Student: Which surface of the target does this antibody Fv cover?

Tutor: A mostly helical face of an archaeal DUF4872 domain-containing protein, where exposed hydrophobic side chains lie among polar and charged ones. Every structure and outcome here comes from a prediction, with nothing measured in a lab.

Student: The target sequence is: MPTKMLKNAASNLLRSVPPQNAFYFYRAMGAPTGAAARNLPDFLGIINTIDITSLQFHLGRGDFENWVKMLGDNTLAKQLAGLKDKQLRGEQLRSELVDAVKARLTTLQKTSP

The starting design is: VH: QVQLQESGPGLVKPSETLSLTCTVSGFTVGDYHWHWVRQAPGKGLEWLGVIKFTGRTEYNTPFTSRLTISVDTSKNQFSLKLSSVTAADTAVYYCAREYTQAFDHWGQGTLVTVSS VL: EIVLTQSPDFQSVTPKEKVTITCRASQSVYQELHWYQQKPDQSPKLLIKHATQLESGIPSRFSGSGSGTDFTLTINSLEAEDAATYYCQQTFSLPLTFGQGTKLEIK

A model of the two together, with the target as the first chain:
Amino acid sequence: MPTKMLKNAASNLLRSVPPQNAFYFYRAMGAPTGAAARNLPDFLGIINTIDITSLQFHLGRGDFENWVKMLGDNTLAKQLAGLKDKQLRGEQLRSELVDAVKARLTTLQKTSP
Amino acid sequence: QVQLQESGPGLVKPSETLSLTCTVSGFTVGDYHWHWVRQAPGKGLEWLGVIKFTGRTEYNTPFTSRLTISVDTSKNQFSLKLSSVTAADTAVYYCAREYTQAFDHWGQGTLVTVSS
Amino acid sequence: EIVLTQSPDFQSVTPKEKVTITCRASQSVYQELHWYQQKPDQSPKLLIKHATQLESGIPSRFSGSGSGTDFTLTINSLEAEDAATYYCQQTFSLPLTFGQGTKLEIK
Repeated sequence: MPTKMLKNAASNLLRSVPPQNAFYFYRAMGAPTGAAARNLPDFLGIINTIDITSLQFHLGRGDFENWVKMLGDNTLAKQLAGLKDKQLRGEQLRSELVDAVKARLTTLQKTSP
Repeated sequence: QVQLQESGPGLVKPSETLSLTCTVSGFTVGDYHWHWVRQAPGKGLEWLGVIKFTGRTEYNTPFTSRLTISVDTSKNQFSLKLSSVTAADTAVYYCAREYTQAFDHWGQGTLVTVSS
Repeated sequence: EIVLTQSPDFQSVTPKEKVTITCRASQSVYQELHWYQQKPDQSPKLLIKHATQLESGIPSRFSGSGSGTDFTLTINSLEAEDAATYYCQQTFSLPLTFGQGTKLEIK
């Protein structure tokens, strides 16, 4: 059952976080890419084109769902956690991740004040 | 070497079904999303729809009752059928690969004329 | 449906000049805006993806800027081979939509 979202809650989920709370993309332990997302729109832009190994690394560790939980988006966090179970490979993983984030941003955009 | 090639009849009669096939080489059709786009003579680009790697389809609103996009993985092809055509469906039809959300490879296009 | 409005519809330009083409979205598409070049009797060719990212093999005289609703394609020093029609496309929301196009001709 979908939860009806308050307009202020949608705006909060779209906020930019300080650099210490940003998501920093890595290819592997100790191998930073230099890319960082401070909000969901930044996150979408980065996952569209970043090296697929970075997406595999972070998804496998649960990093994506943990970060969006920190933003307060438990709905998106649960959806991203579910992608790990699908055993997606290569560009299939990117496509599913991007689709999930785009769908969420569309919903949040419609409910923002 | 990567190539997308549209094929099908160049002339279709009104009320009949327009049928096109895009043959893909250099990519595995099951790995990507594939789009159809058309362009009426002298006009802009119009997105028709997509078939995703899962086999799911999404169609532009005016085409939801007339358009079918399908895939044949054994031939590495995907296809378009547009039923009940009129002169308004005369256009160059393009197939395209989606990569990182953008359309980075396009077929050369094929003109389909709807005329009696 | 997100409507993309390009400006201008047509521009006659001199080689080596700077050319600016704009695309305005009816609602935010964030950075999910792409630019294509189409020469006469040819297929569209991807130039810029995600508003600002130059596609591999595209000359550096092309650049893109903007986010949200207002986007710009810039050709910094126009060459004769750049005569074409240019389209913006949004991929943020279904249905996917293109701008109406901007035709550049050489004087």

Tutor: Numbering is sequential along each chain. H: and L: mark the binder's heavy and light chains, and unprefixed residues belong to the target. Each design is made from and compared with the best so far, the template.

Student: What does H:Thr100→Arg do in CDR-H3?

Tutor: The modelled interaction gets much stronger, and this becomes the template. Threonine rests against Asn48 and Thr49, whereas the longer arginine forms a salt bridge with Glu91 and lies along Arg94. That reach plausibly outweighs the like charge of Arg94 and the loss of H:Tyr32's contact with Glu91.

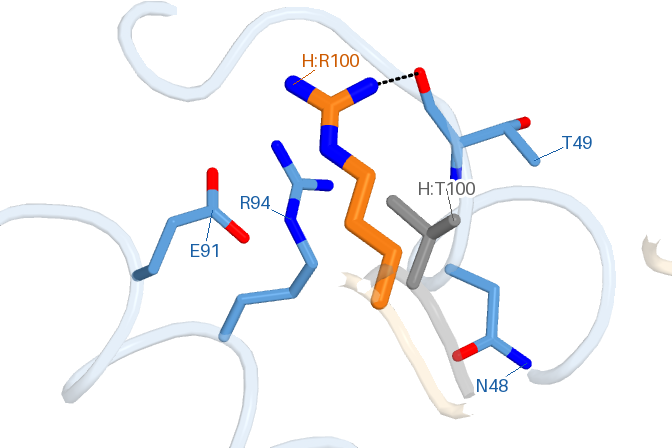
H:Thr100→Arg near Asn48, Thr49, Glu91 and Arg94, with the old side chain gray, the new one orange and target residues blue. The close-ups each come from a single predicted structure, whose polar contacts are dashed; some don't hold up in repeat predictions, and the text doesn't count them.

Student: And L:Tyr30→Met in CDR-L1?

Tutor: It is strongly disfavored by the calculation. Methionine still touches Pro41 and Leu105, but a flexible chain may cover them less well than a flat ring. Elsewhere, Lys102 gains bonds to L:Glu32 and the L:Phe92 backbone, while H:Gln101 lets go of Lys102 and Val98, and L:Glu32 leaves Leu44.

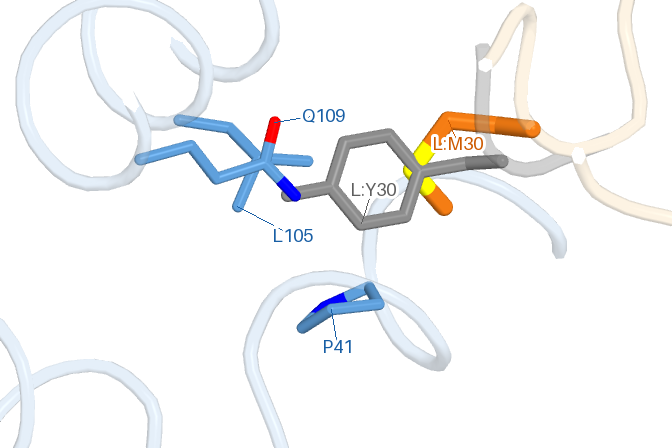
L:Tyr30→Met beside Pro41, Leu105 and Gln109.

Student: What about H:Phe53→Leu in CDR-H2?

Tutor: That is expected to be a weaker binder. Phenylalanine lies across Gln92 and Glu96, while leucine reaches only Gln92. Polar side chains have carbon stems that a ring can lean on, and new CDR-H3 contacts with Asn48 and Thr49 apparently don't replace that coverage.

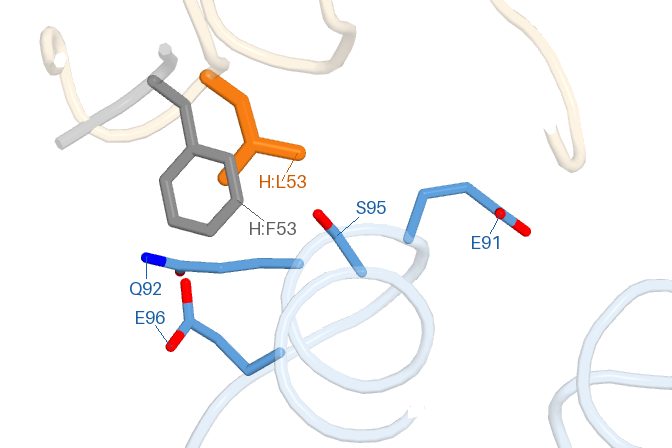
H:Phe53→Leu with Glu91, Gln92, Ser95 and Glu96.

Student: How does L:Ser28→Ile/L:Tyr30→Ala fare in CDR-L1?

Tutor: The pair is predicted to be very harmful. Either residue at L:28 only grazes Gln109. Alanine at L:30 keeps Pro41 but loses Leu105, and L:Phe92 slips off Lys102. The missing ring is the likelier cause, though the mutations aren't separated.

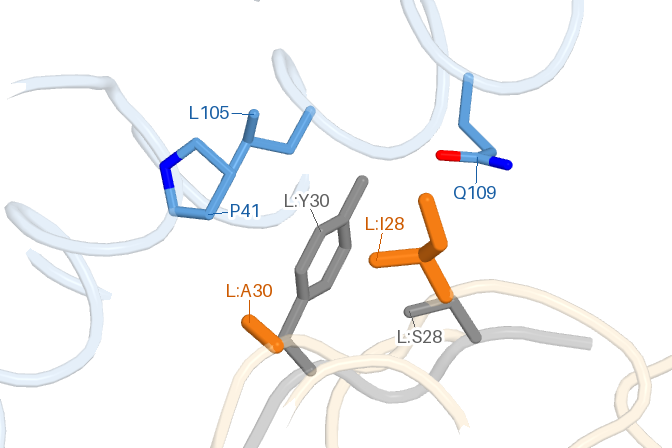
L:Ser28→Ile/L:Tyr30→Ala near Pro41, Leu105 and Gln109.

Student: What happens with H:Phe53→Gln/L:Glu32→Tyr?

Tutor: The modelled interaction gets far weaker. In the template, H:Phe53 covers Gln92 and Glu96, while L:Glu32 in CDR-L1 touches Leu44 and hydrogen-bonds to Asn48. The variant can't be placed reliably on the target, so its contacts can't tell us which mutation is responsible.

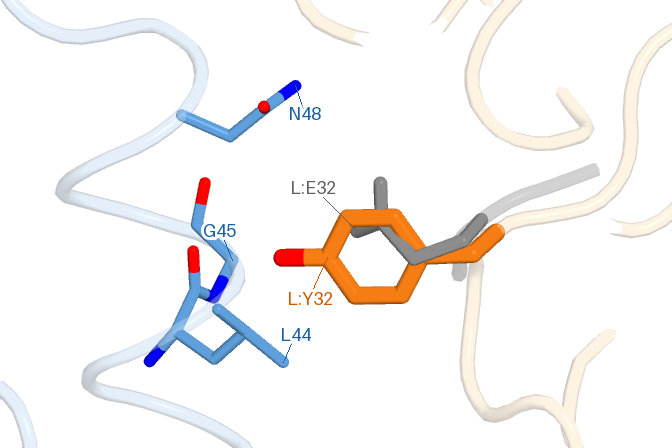
L:Glu32→Tyr with Leu44, Gly45 and Asn48.

Student: And L:Ser28→His/L:His50→Thr?

Tutor: The calculation disfavors it. Position L:28 stays at the fringe of Gln109. In CDR-L2, L:His50 lies against Asn48 and Thr49, but threonine keeps only Asn48. Its shorter reach may explain the result, despite an added contact between L:Glu32 and Lys102, but L:His28 could contribute.

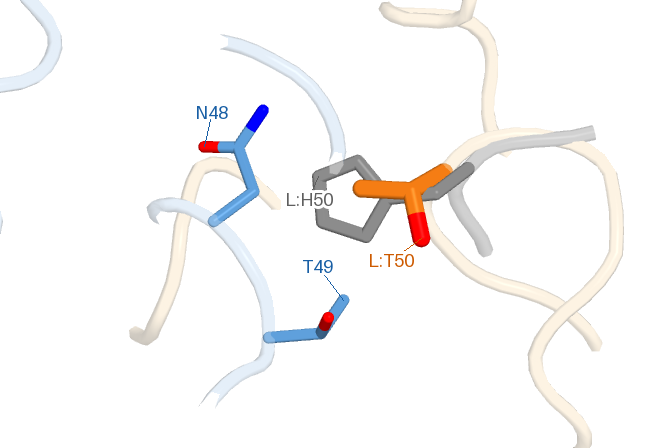
L:His50→Thr beside Asn48 and Thr49.

Student: What comes of H:Gln101→Ser/L:Glu32→Leu?

Tutor: This design is expected to be a stronger binder, and both mutations join the template. In CDR-H3, glutamine's contact with Val98 and hydrogen bond to Lys102 give way to a serine hydrogen bond with Asn48. Leucine drops glutamate's bond to Asn48 and nestles against Leu44 and Lys102. They may be sharing the work, with serine satisfying Asn48 and leucine covering nonpolar surface. H:Tyr32 also regains Glu91, and H:Phe53 adds Leu88 and Ser95.

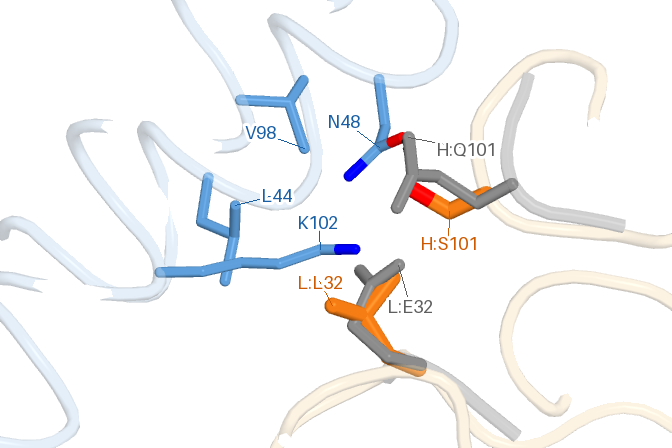
H:Gln101→Ser/L:Glu32→Leu among Leu44, Asn48, Val98 and Lys102.

Student: How about H:Asp31→Thr/L:Tyr30→Asp?

Tutor: It is heavily disfavored by the calculation, which finds no dependable arrangement for the complex. In the template, H:Asp31 in CDR-H1 merely brushes Glu91 and Gln92, whereas L:Tyr30 covers Pro41 and Leu105. Putting a charge against that nonpolar patch seems the costlier change, but this is an inference.

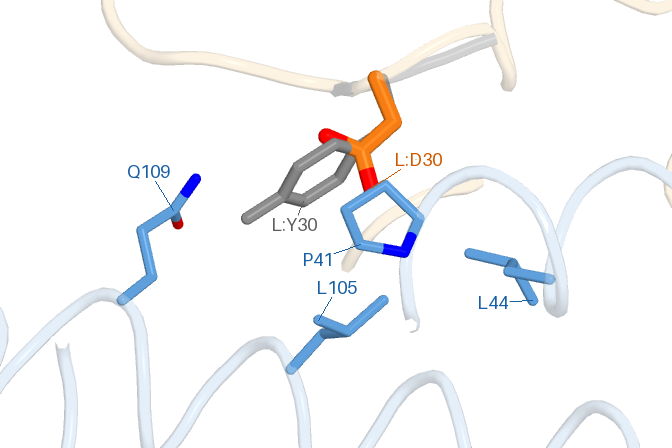
L:Tyr30→Asp, laid onto the template's pose, near Pro41, Leu44, Leu105 and Gln109.

Student: What does H:Phe53→Tyr/L:Phe92→His do?

Tutor: A much weaker binder is expected. Tyrosine keeps Gln92 and Glu96, hydrogen-bonding to the latter, but loses Leu88 and Ser95. In CDR-L3, L:Phe92 spans Leu44, Lys102, Leu105 and Thr106, of which histidine retains only Lys102. Hydrogen bonds from H:Gly30 to Gln92 and L:Gln27 to Gln109 also disappear. Both rings become more polar, and either could be at fault.

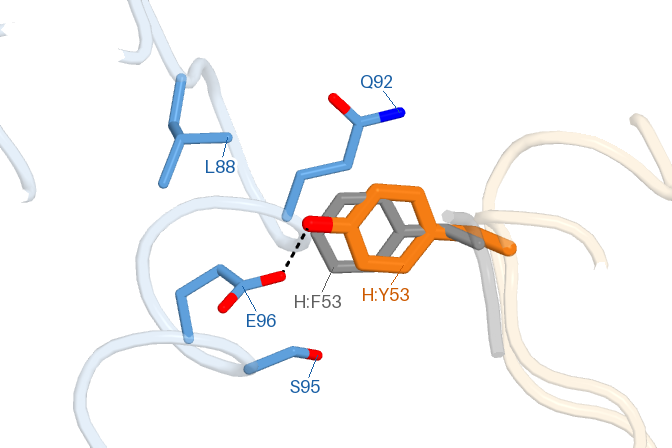
H:Phe53→Tyr with Leu88, Gln92, Ser95 and Glu96.

Student: And L:Gln53→Leu in CDR-L2?

Tutor: It is predicted to be harmless but no improvement, so the template stays. Glutamine skims Thr49 and leucine sits more fully against it, a contact that seems to add little.

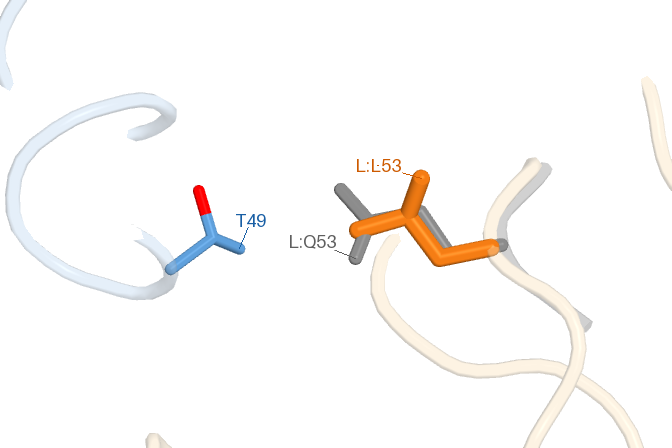
L:Gln53→Leu beside Thr49.

Student: What about L:Ser93→Glu in CDR-L3?

Tutor: The modelled interaction is about the same, and serine stays. Serine has no consistent target partner, and glutamate only just reaches Thr106, so its charge probably remains in water.

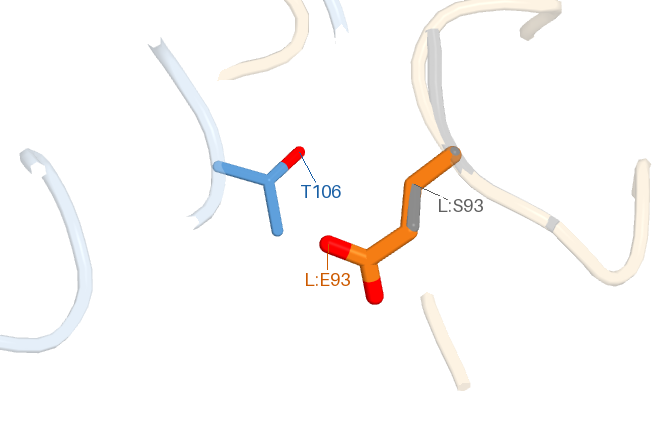
L:Ser93→Glu near Thr106.

Student: How does L:His50→Gln/L:Leu96→Tyr turn out?

Tutor: The pair is predicted to be helpful and is carried forward. Where histidine simply rests on Asn48 and Thr49, glutamine hydrogen-bonds to both. In CDR-L3, L:Leu96 makes no lasting target contact, but tyrosine hydrogen-bonds to Lys102. The H:Arg100 backbone also bonds to Asn48, L:Gln53 bonds to Thr49, and L:Gln31 meets Gly45. This richer polar network probably accounts for the gain, though neither mutation can take sole credit.

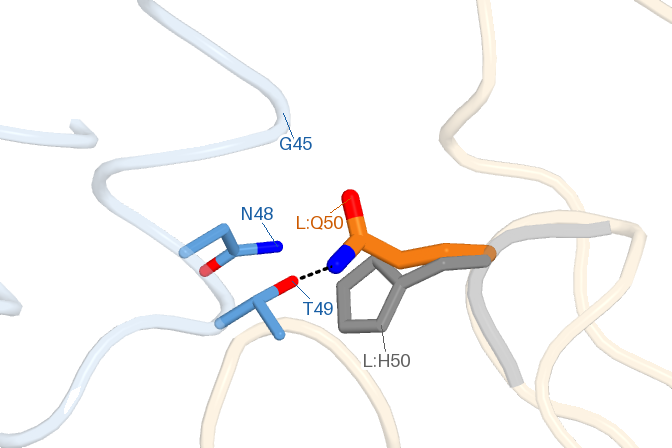
L:His50→Gln with Gly45, Asn48 and Thr49.

Student: And L:Ser93→Thr?

Tutor: The calculation has no real preference, so the template is unchanged. Threonine turns a glancing contact with Thr106 into a hydrogen bond. At the rim, such a bond may merely replace one with water.

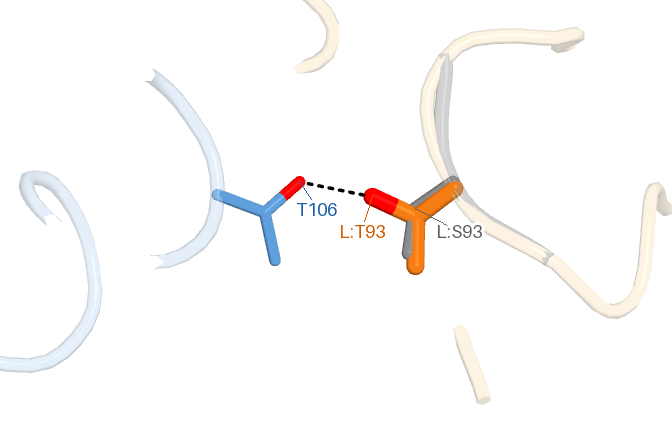
L:Ser93→Thr beside Thr106.

Student: What happens with L:Tyr30→Met/L:Leu32→Asp?

Tutor: The modelled interaction weakens sharply. Methionine again keeps Pro41 and Leu105, while aspartate trades leucine's packing against Leu44 and Lys102 for a hydrogen bond to Asn48. H:Ser101 gains a bond to Lys102, but others to Asn48, Gln109 and the Pro41 backbone vanish. Methionine alone is strongly disfavored on an earlier template, so aspartate's share is unclear.

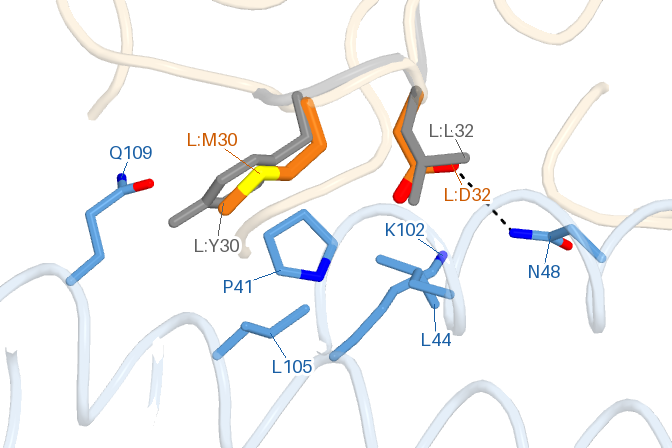
L:Tyr30→Met/L:Leu32→Asp among Pro41, Leu44, Asn48, Lys102 and Leu105.

Student: What about H:Asp31→Thr/L:Leu32→Phe?

Tutor: Together they are predicted to be harmless, with no clear gain, and neither is kept. Threonine remains peripheral, near Gln92. Phenylalanine keeps leucine's partners, Leu44 and Lys102, and adds Asn48. Changes elsewhere may cancel out: H:Arg100 regains a Glu91 salt bridge that the template lacks, for instance, while L:Tyr30 loses Leu105.

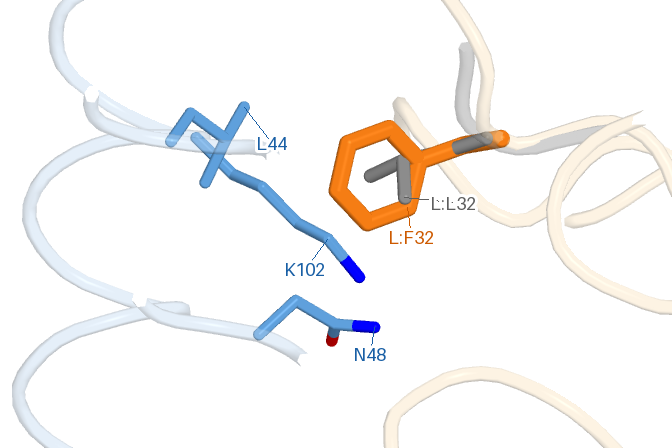
L:Leu32→Phe with Leu44, Asn48 and Lys102.

Student: Which design ranks highest overall?

Tutor: The one carrying H:Thr100→Arg/H:Gln101→Ser/L:Glu32→Leu/L:His50→Gln/L:Leu96→Tyr. Its interface is confidently modelled, and it is expected to be a much stronger binder than the start.

Its sequence is: VH: QVQLQESGPGLVKPSETLSLTCTVSGFTVGDYHWHWVRQAPGKGLEWLGVIKFTGRTEYNTPFTSRLTISVDTSKNQFSLKLSSVTAADTAVYYCAREYRSAFDHWGQGTLVTVSS VL: EIVLTQSPDFQSVTPKEKVTITCRASQSVYQLLHWYQQKPDQSPKLLIKQATQLESGIPSRFSGSGSGTDFTLTINSLEAEDAATYYCQQTFSLPYTFGQGTKLEIK

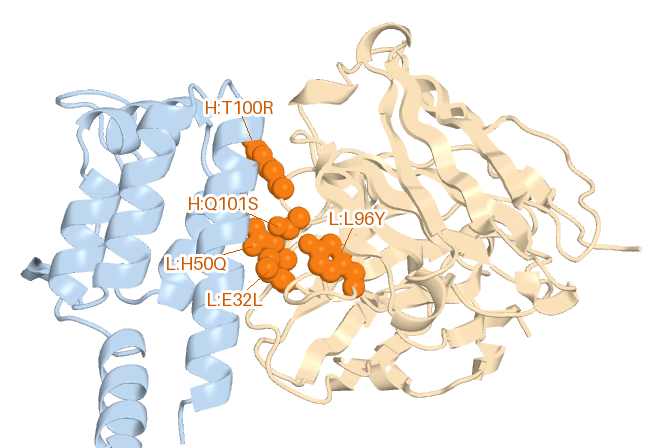
The whole complex, with the target pale blue, the binder pale orange and side chains that differ from the start as orange spheres.

Student: So what does this target want from a binder?

Tutor: The predictions favor rings over its nonpolar surfaces: L:Tyr30 on Pro41 and Leu105, L:Phe92 on Leu44 and Leu105, and H:Phe53 across Leu88, Gln92, Ser95 and Glu96. They also favor a long, positive arginine at H:100, although its salt bridge to Glu91 comes and goes.

Judging from paired mutations, they prefer a hydrophobic leucine or phenylalanine at L:32, with neutral hydrogen-bonding groups nearby: H:Ser101 for Asn48, L:Gln50 for Asn48 and Thr49, and L:Tyr96 for Lys102. The changes at L:53 and L:93 matter little.

They argue against giving up the ring at L:30 or H:53. Less certainly, because the evidence comes from pairs, they discourage more polar residues at H:53 or L:92 and a short side chain at L:50.